Side-chain swaps in a minibinder against CyaY

The target is the iron-sulfur cluster assembly protein CyaY from Gammaproteobacteria.

Target sequence: MTDTEYHQLADALMLTIEEQIDDIDADLDYESAAGILEIIFADRSKIVINKQAPLHQVWVATKFNGHHFELRGDTWIDNRSGAEFWQFMCDAASKQAGVEIRWEHD

Starting binder sequence: MKLTLPLTKEQREKGSQFNSVEKEDTVTPKGNSIEVVIEGVDDDGDLSKPDTLEVNDNVIIATFTSKKGNVYKLVLFKDPDDPNKVDVRLAKVN

The two are predicted to dock like this:
């Protein structure tokens, strides 16, 4: 995977989340800059998503744990736990919000 | 490059848990502050007055503006499996 392909795919991943935050029926806010996306929960906890371009990875820090996702075929997979990115993001966001959060994705 | 994160009284307990010595970067709690040294980055001078600083259980996020006007975002991720490891991300945002 080229650096250009990585940035295109990683940016699409993060934009998909960013576009939905205002529509989610939970008290969420966000900040986005330079490949770092912060999702801000009502209790002031965060999920922080950032690009790690030298590794072609997407890193996620939650209130509970840190995760390093890498692309395996068409699917972003945590290289430690084997968790799939979208199911993981649904689970983590739901846990931090205290209500069910589902991310729509292609 | 050396970045200093001054801690409020309320931030000290959480901030003191961010400790890491790696080849490319170090994170050292100093009681009232955290020192972060990052190798292999152009020296834009030492940064000790963050524009913003937030300290949570597993992540620290800070922004800095250098004397040259460069704006940096620093993110420290605490490794849940290794209490002596912090993943360090520095990004120039302008």
């Amino acid at each position: 995977m080229t650096d250009t392909e990585y940035h295109q795919l990683a940016d699409a991943l993060m934009l998909t989340i960013e576009e939905q935050i205002d529509d989610i029926d939970a008290d969420l806010d966000y900040e986005s800059a330079a490949g770092i996306l912060e999702i801000i929960f009502a209790d002031r906890s965060k999920i922080v998503i950032n690009k790690q371009a030298p590794l072609h990875q997407v890193w996620v820090a939650t209130k509970f744990n840190g995760h390093h996702f890498e692309l395996r075929g068409d699917t972003w997979i945590d290289n430690r736990s084997g968790a799939e990115f979208w199911q993981f993001m649904c689970d983590a966001a739901s846990k931090q919000a205290g209500v069910e959060i589902r991310w729509e994705h292609d | 490059m050396k970045l200093t994160l001054p801690l409020t009284k309320e931030q000290r307990e959480k901030g003191s848990q961010f400790n890491s010595v790696e080849k490319e970067d170090t994170v050292t709690p100093k009681g009232n502050s955290i020192e972060v040294v990052i190798e292999g980055v152009d020296d834009d001078g030492d940064l000790s007055k963050p524009d913003t600083l937030e300290v949570n259980d597993n992540v620290i996020i800070a922004t800095f503006t250098s004397k040259k006007g460069n704006v940096y975002k620093l993110v420290l991720f605490k490794d849940p499996d290794d209490p002596n490891k912090v993943d360090v991300r520095l990004a120039k945002v302008n």

All structures here are computed, and the binding outcomes drawn from them are predictions, not measurements.

The first trial swaps binder aspartate 79 to glutamine, in a loop where Asp79 forms a salt bridge with target Arg80. The swap is predicted to be harmless but brings no gain, so the starting design remains the incumbent. Gln79 hydrogen-bonds to the same arginine, suggesting that a neutral polar contact can replace the charge pair.

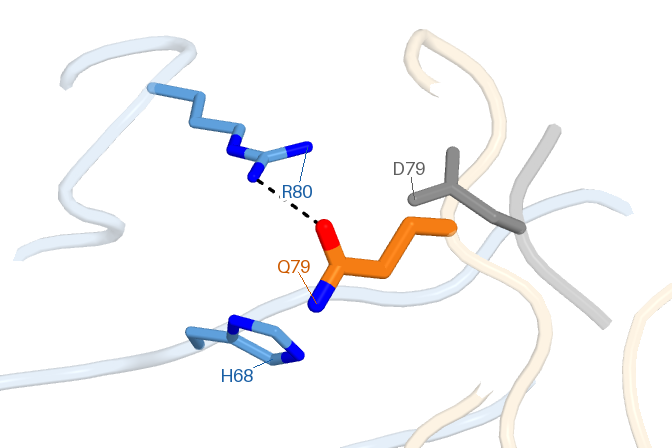
Binder aspartate 79 to glutamine, with the old side chain in gray, the new one in orange, and target His68 and Arg80 in blue. Throughout, dashed lines are the polar contacts of just the one model drawn; some don't hold up in repeat predictions, and the text doesn't count them.

Trial 2 changes binder phenylalanine 77 to isoleucine on strand 6, where the ring rests against target Val48, Asn50, Trp59 and Ala61. This is predicted to be harmful, and Phe77 stays. The variant cannot be placed reliably on the target; the shorter, beta-branched isoleucine may fit this surface poorly.

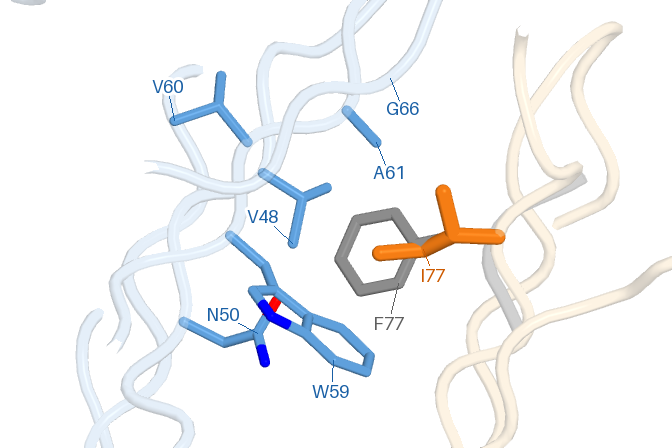
Binder phenylalanine 77 to isoleucine, with target Val48, Asn50, Trp59 and Ala61.

Trial 3 takes binder alanine 91 to methionine on strand 7, where Ala91 only grazes target Ala34 and Ile36. Predicted to be harmless, the swap leaves the incumbent in place. Met91 lies against target Ile36, while binder Glu54 loses its packing with target Lys46, so gain and loss may cancel.

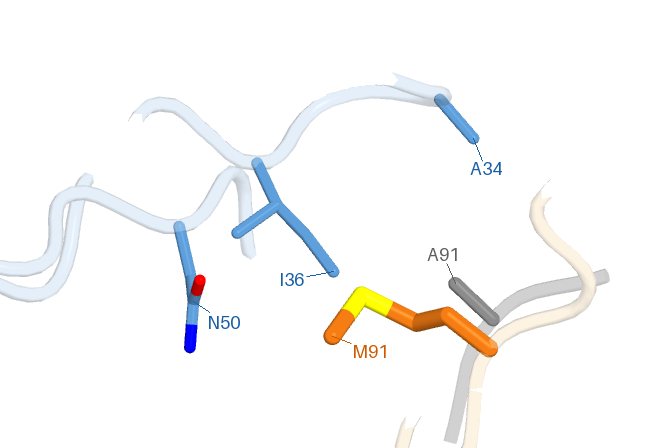
Binder alanine 91 to methionine, with target Ala34, Ile36 and Asn50.

In trial 4, binder asparagine 58 to glutamate alters a loop residue that hydrogen-bonds to the backbone of target Lys63. The swap is predicted to be very harmful and is dropped. No dependable bound structure emerges. The asparagine amide can donate a hydrogen bond to a backbone carbonyl, which a carboxylate cannot, and this may explain the loss.

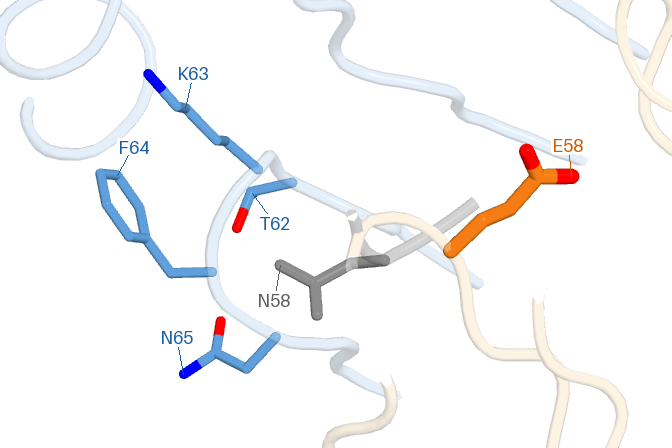
Binder asparagine 58 to glutamate, with target Thr62, Lys63, Phe64 and Asn65.

Trial 5 swaps binder valine 59 to phenylalanine on strand 5, where Val59 scarcely reaches target Ala61. This is predicted to be helpful, and the variant becomes the incumbent. Phe59 contacts target Lys46, Val48 and Ala61, and binder Asn58 gains a hydrogen bond to the backbone of target Thr62. The ring probably covers nonpolar surface that valine leaves open.

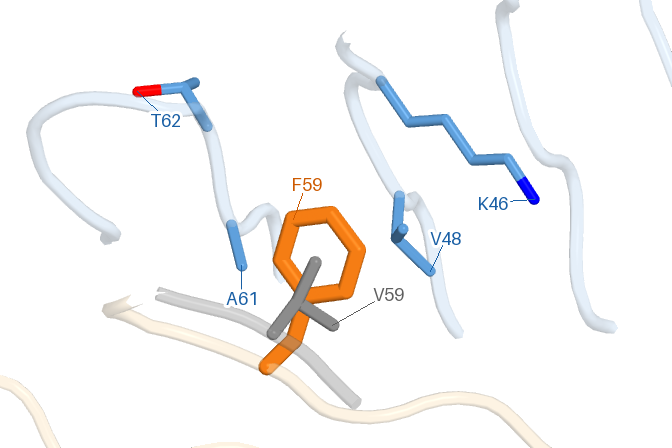
Binder valine 59 to phenylalanine, with target Lys46, Val48, Ala61 and Thr62.

Trial 6 changes binder lysine 73 to arginine on strand 6. In the incumbent, Lys73 forms salt bridges with target Glu31 and Glu38 and leans on target Ile36. The swap is predicted to be harmful and is not kept. Arg73 retains these partners, so the local contacts do not explain the result, although binder Arg89 loses its hydrogen bond to the backbone of target Lys51.

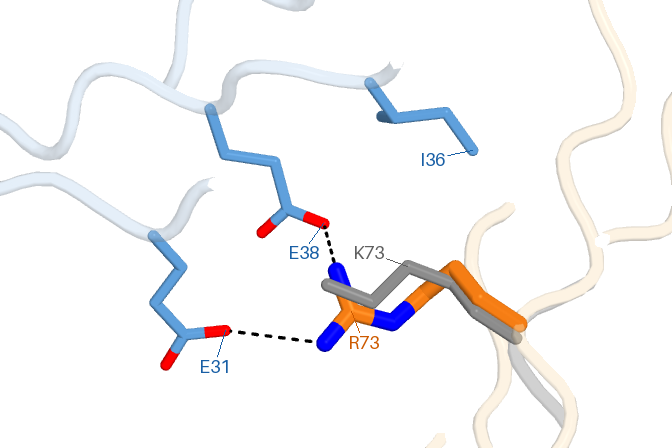
Binder lysine 73 to arginine, with target Glu31, Ile36 and Glu38.

Trial 7, binder lysine 73 to methionine, replaces the same link to target Glu31, Glu38 and Ile36. It is predicted to be strongly harmful, so Lys73 stays. The variant's placement is uncertain. Methionine offers a similar nonpolar stem without the charge, which suggests that the pairing with the target's glutamates matters.

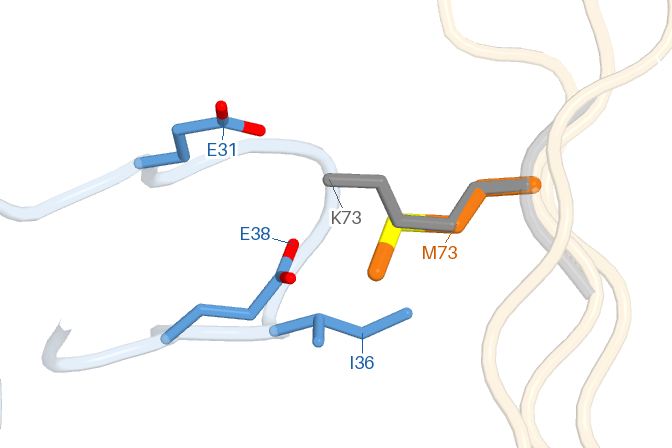
Binder lysine 73 to methionine, overlaid on the incumbent's pose, with target Glu31, Ile36 and Glu38.

Trial 8 takes binder phenylalanine 59 to leucine, removing the ring that meets target Lys46, Val48 and Ala61. The effect is predicted to be harmful, and Phe59 is retained. Leu59 reaches Val48 and Ala61 but misses Lys46. Other contacts rearrange, with binder Phe77 trading target Val48 and Asn50 for Val60. Leucine seems too small to span the patch.

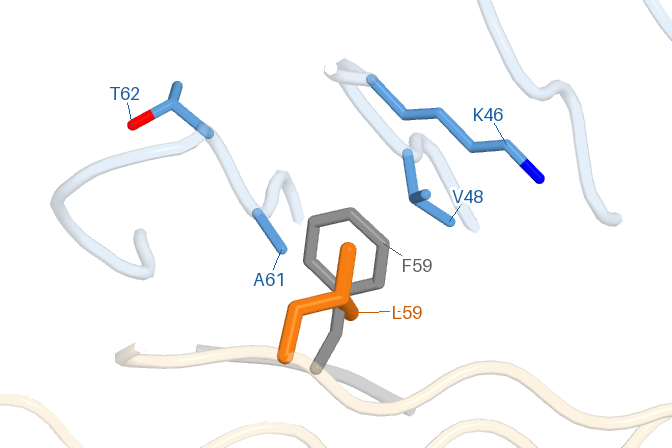
Binder phenylalanine 59 to leucine, with target Lys46, Val48, Ala61 and Thr62.

Trial 9 swaps binder asparagine 58 to aspartate, where Asn58 now hydrogen-bonds to the backbone of target Thr62 and Lys63. Predicted to be very harmful, the swap is discarded. The modeled complex is too uncertain to show new contacts. Since aspartate matches asparagine in size, the likely problem with both acids is their negative charge or missing donor group.

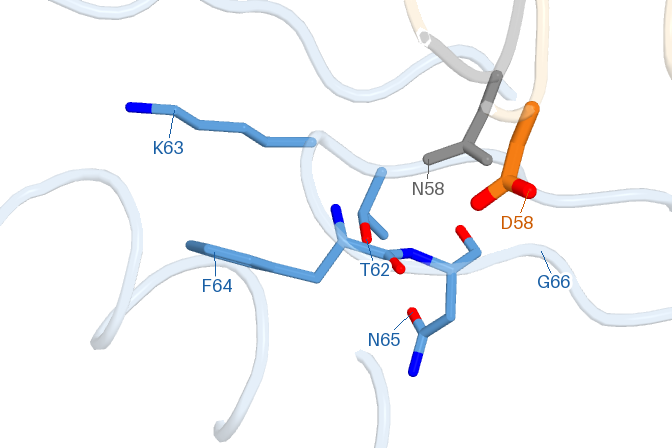
Binder asparagine 58 to aspartate, with target Thr62 through Gly66.

Trial 10 changes binder arginine 89 to methionine on strand 7. Arg89 hydrogen-bonds to target Asn50 and the backbone of target Ala34 and Lys51, and touches target Ile36. The swap is predicted to be harmful, and the incumbent stands. The binder shifts, with Met89 lying against target Asn50, Gln52 and Trp59, while binder Glu54, Asn58 and Phe59 lose some of their interactions. A nonpolar side chain probably leaves this site's polar groups without partners.

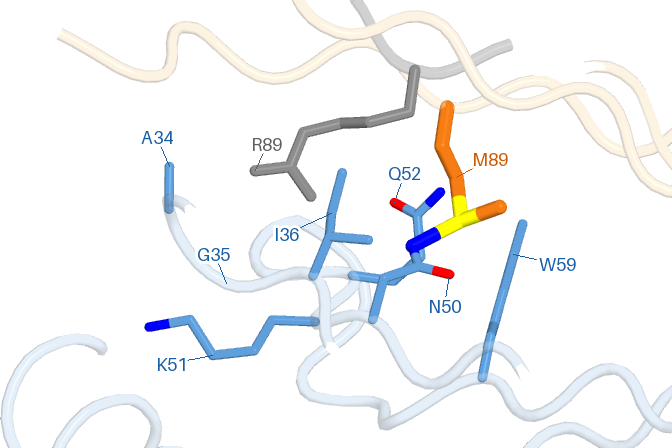
Binder arginine 89 to methionine, with target Ala34, Ile36, Asn50, Lys51, Gln52 and Trp59.

In trial 11, binder phenylalanine 59 to glutamine replaces the ring over target Lys46, Val48 and Ala61. This is predicted to be severely harmful, and Phe59 remains. No trustworthy binding arrangement is found. Burying a polar amide against largely nonpolar surface is probably costly, consistent with leucine faring less badly.

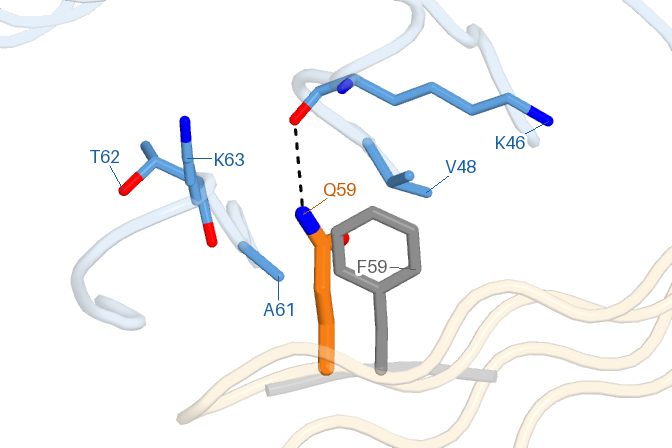
Binder phenylalanine 59 to glutamine, with target Lys46, Val48, Ala61, Thr62 and Lys63.

Trial 12 takes binder glutamate 54 to leucine on strand 4, where Glu54 lies along target Lys46 and forms a salt bridge with it. The swap is predicted to be harmful and is set aside. Leu54 still touches the lysine but cannot pair with its charge, the likely cause of the decline. Binder Asn58 also loses its hydrogen bond to target Thr62.

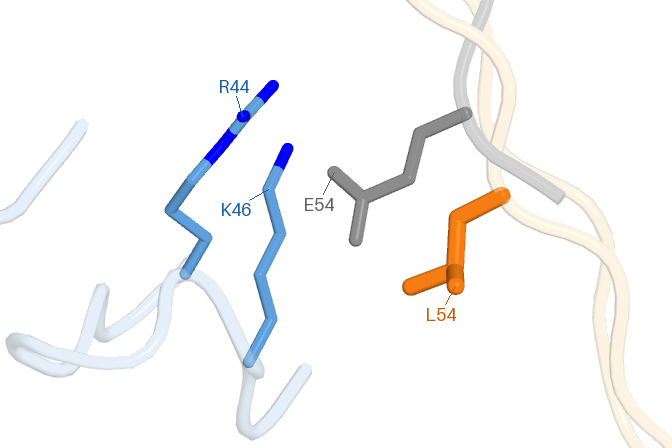
Binder glutamate 54 to leucine, with target Arg44 and Lys46.

Trial 13 swaps binder arginine 89 to threonine, replacing the side chain that reaches target Ala34, Ile36, Asn50 and Lys51. The change is predicted to be helpful and joins Phe59 in a new incumbent. Thr89 hydrogen-bonds to target Asn50 and Gln52. Binder Asn58 adds a hydrogen bond to the backbone of target Phe64, and binder Phe77 gains contact with target Val60. A compact hydroxyl side chain appears to suit the target's amides better than arginine or methionine does.

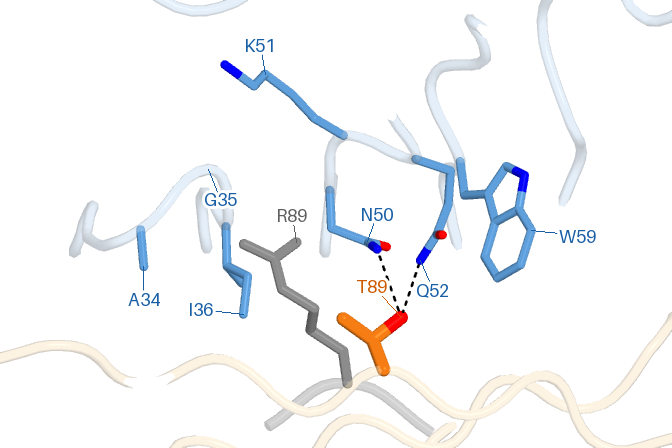
Binder arginine 89 to threonine, with target Ala34, Ile36, Asn50, Lys51, Gln52 and Trp59.

Trial 14 changes binder lysine 73 to tyrosine, where Lys73 now rests on target Ile36 and pairs with target Glu38. This is predicted to be very harmful, and the lysine is kept. The variant has no reliable placement, but tyrosine lacks the positive charge, as methionine does, and its bulk may add a further penalty.

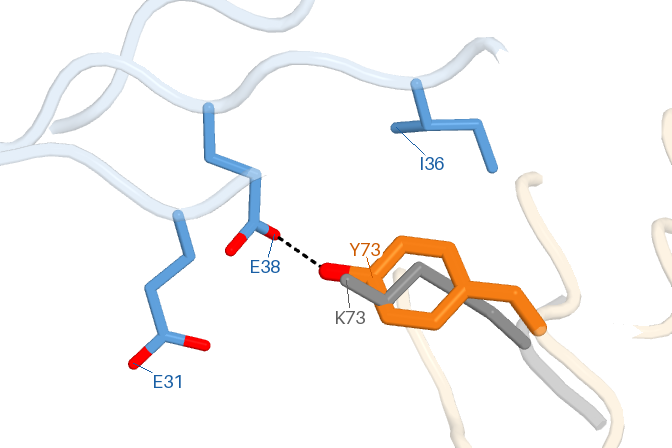
Binder lysine 73 to tyrosine, with target Glu31, Ile36 and Glu38.

Trial 15 takes binder phenylalanine 77 to methionine, replacing a ring in contact with target Val48, Asn50, Trp59, Val60 and Ala61. The swap is predicted to be very helpful, and this variant takes over as the incumbent. Met77 sits against target Val60, Ala61 and Gly66, and binder Pro80 gains contact with target His67. Binder Asn58 now touches target Asn65 and hydrogen-bonds to its backbone, giving up target Lys63 and Phe64. Unlike phenylalanine or isoleucine, the flexible, unbranched methionine may let the neighboring binder loops settle more favorably.

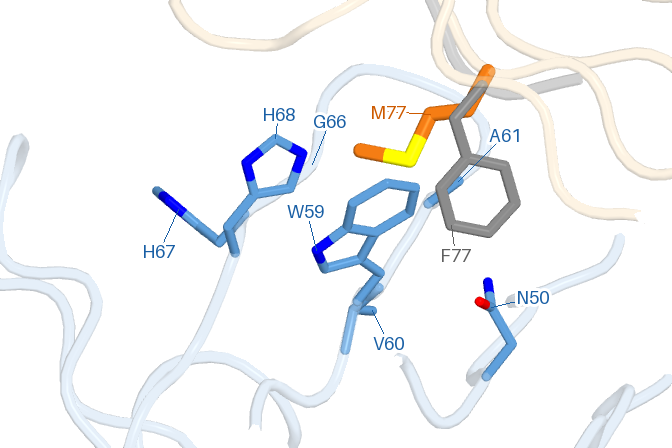
Binder phenylalanine 77 to methionine, with target Asn50, Trp59, Val60, Ala61, Gly66 and His67.

Trial 16 swaps binder aspartate 79 to phenylalanine, where Asp79 now only brushes target His68. Predicted to be harmful, it is not carried forward. Phe79 contacts target Gly66, His68 and Arg80, and binder Met77 gains target Trp59, but binder Pro80 loses its hold on target Gly66, His67 and His68. The ring seems to displace the proline from a more useful contact.

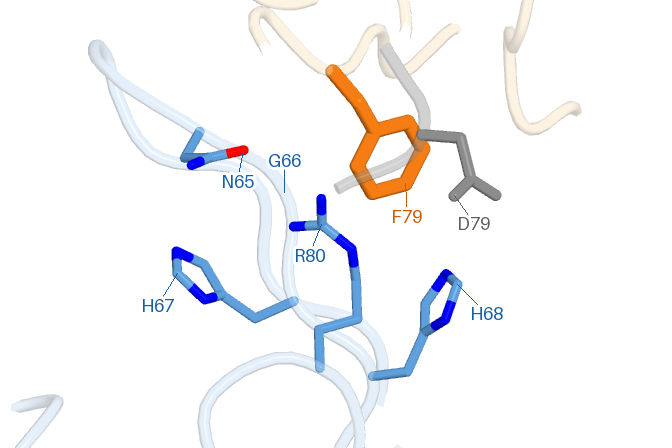
Binder aspartate 79 to phenylalanine, with target Gly66, His67, His68 and Arg80.

The best design of the series carries valine 59 to phenylalanine, arginine 89 to threonine and phenylalanine 77 to methionine. It is predicted to bind far better than the start, and its interface is modeled with confidence.

Final binder sequence: MKLTLPLTKEQREKGSQFNSVEKEDTVTPKGNSIEVVIEGVDDDGDLSKPDTLEVNDNFIIATFTSKKGNVYKLVLMKDPDDPNKVDVTLAKVN

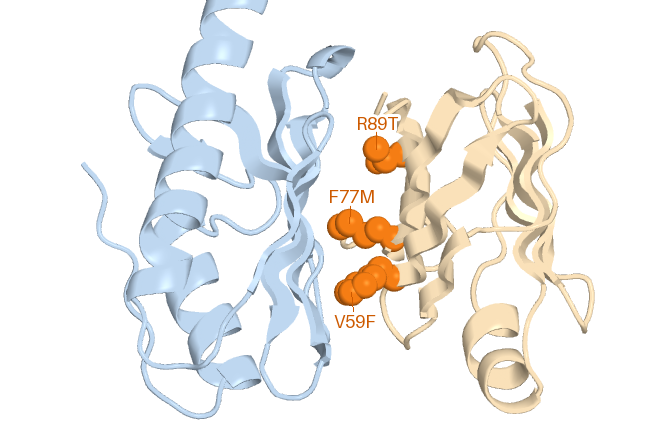
The whole final complex, with the target in pale blue, the binder in pale orange, and side chains that differ from the start as orange spheres.

Against CyaY, the predictions favor a nonpolar center on the target's strands, with shape mattering as well as hydrophobicity. Binder position 59 does best with an aromatic ring over target Lys46, Val48 and Ala61, and position 77 with a flexible methionine beside target Val60, Ala61 and Gly66. Around this center, they favor matched polar partners on the binder: an acid at 54 for target Lys46, lysine at 73 for target Glu38, a neutral amide at 58 for the backbone of target Thr62 and Asn65, and threonine at 89 for target Asn50 and Gln52. Binder Ile61, Val75, Pro80, Asp81, Asp87 and Val93 also contact the target, but no trial varies them.

The predictions weigh most heavily against an acid at binder position 58, glutamine at 59, and uncharged methionine or tyrosine at 73. They also disfavor leucine at 54 or 59, arginine at 73, isoleucine at 77, a bulky ring at 79 and methionine at 89.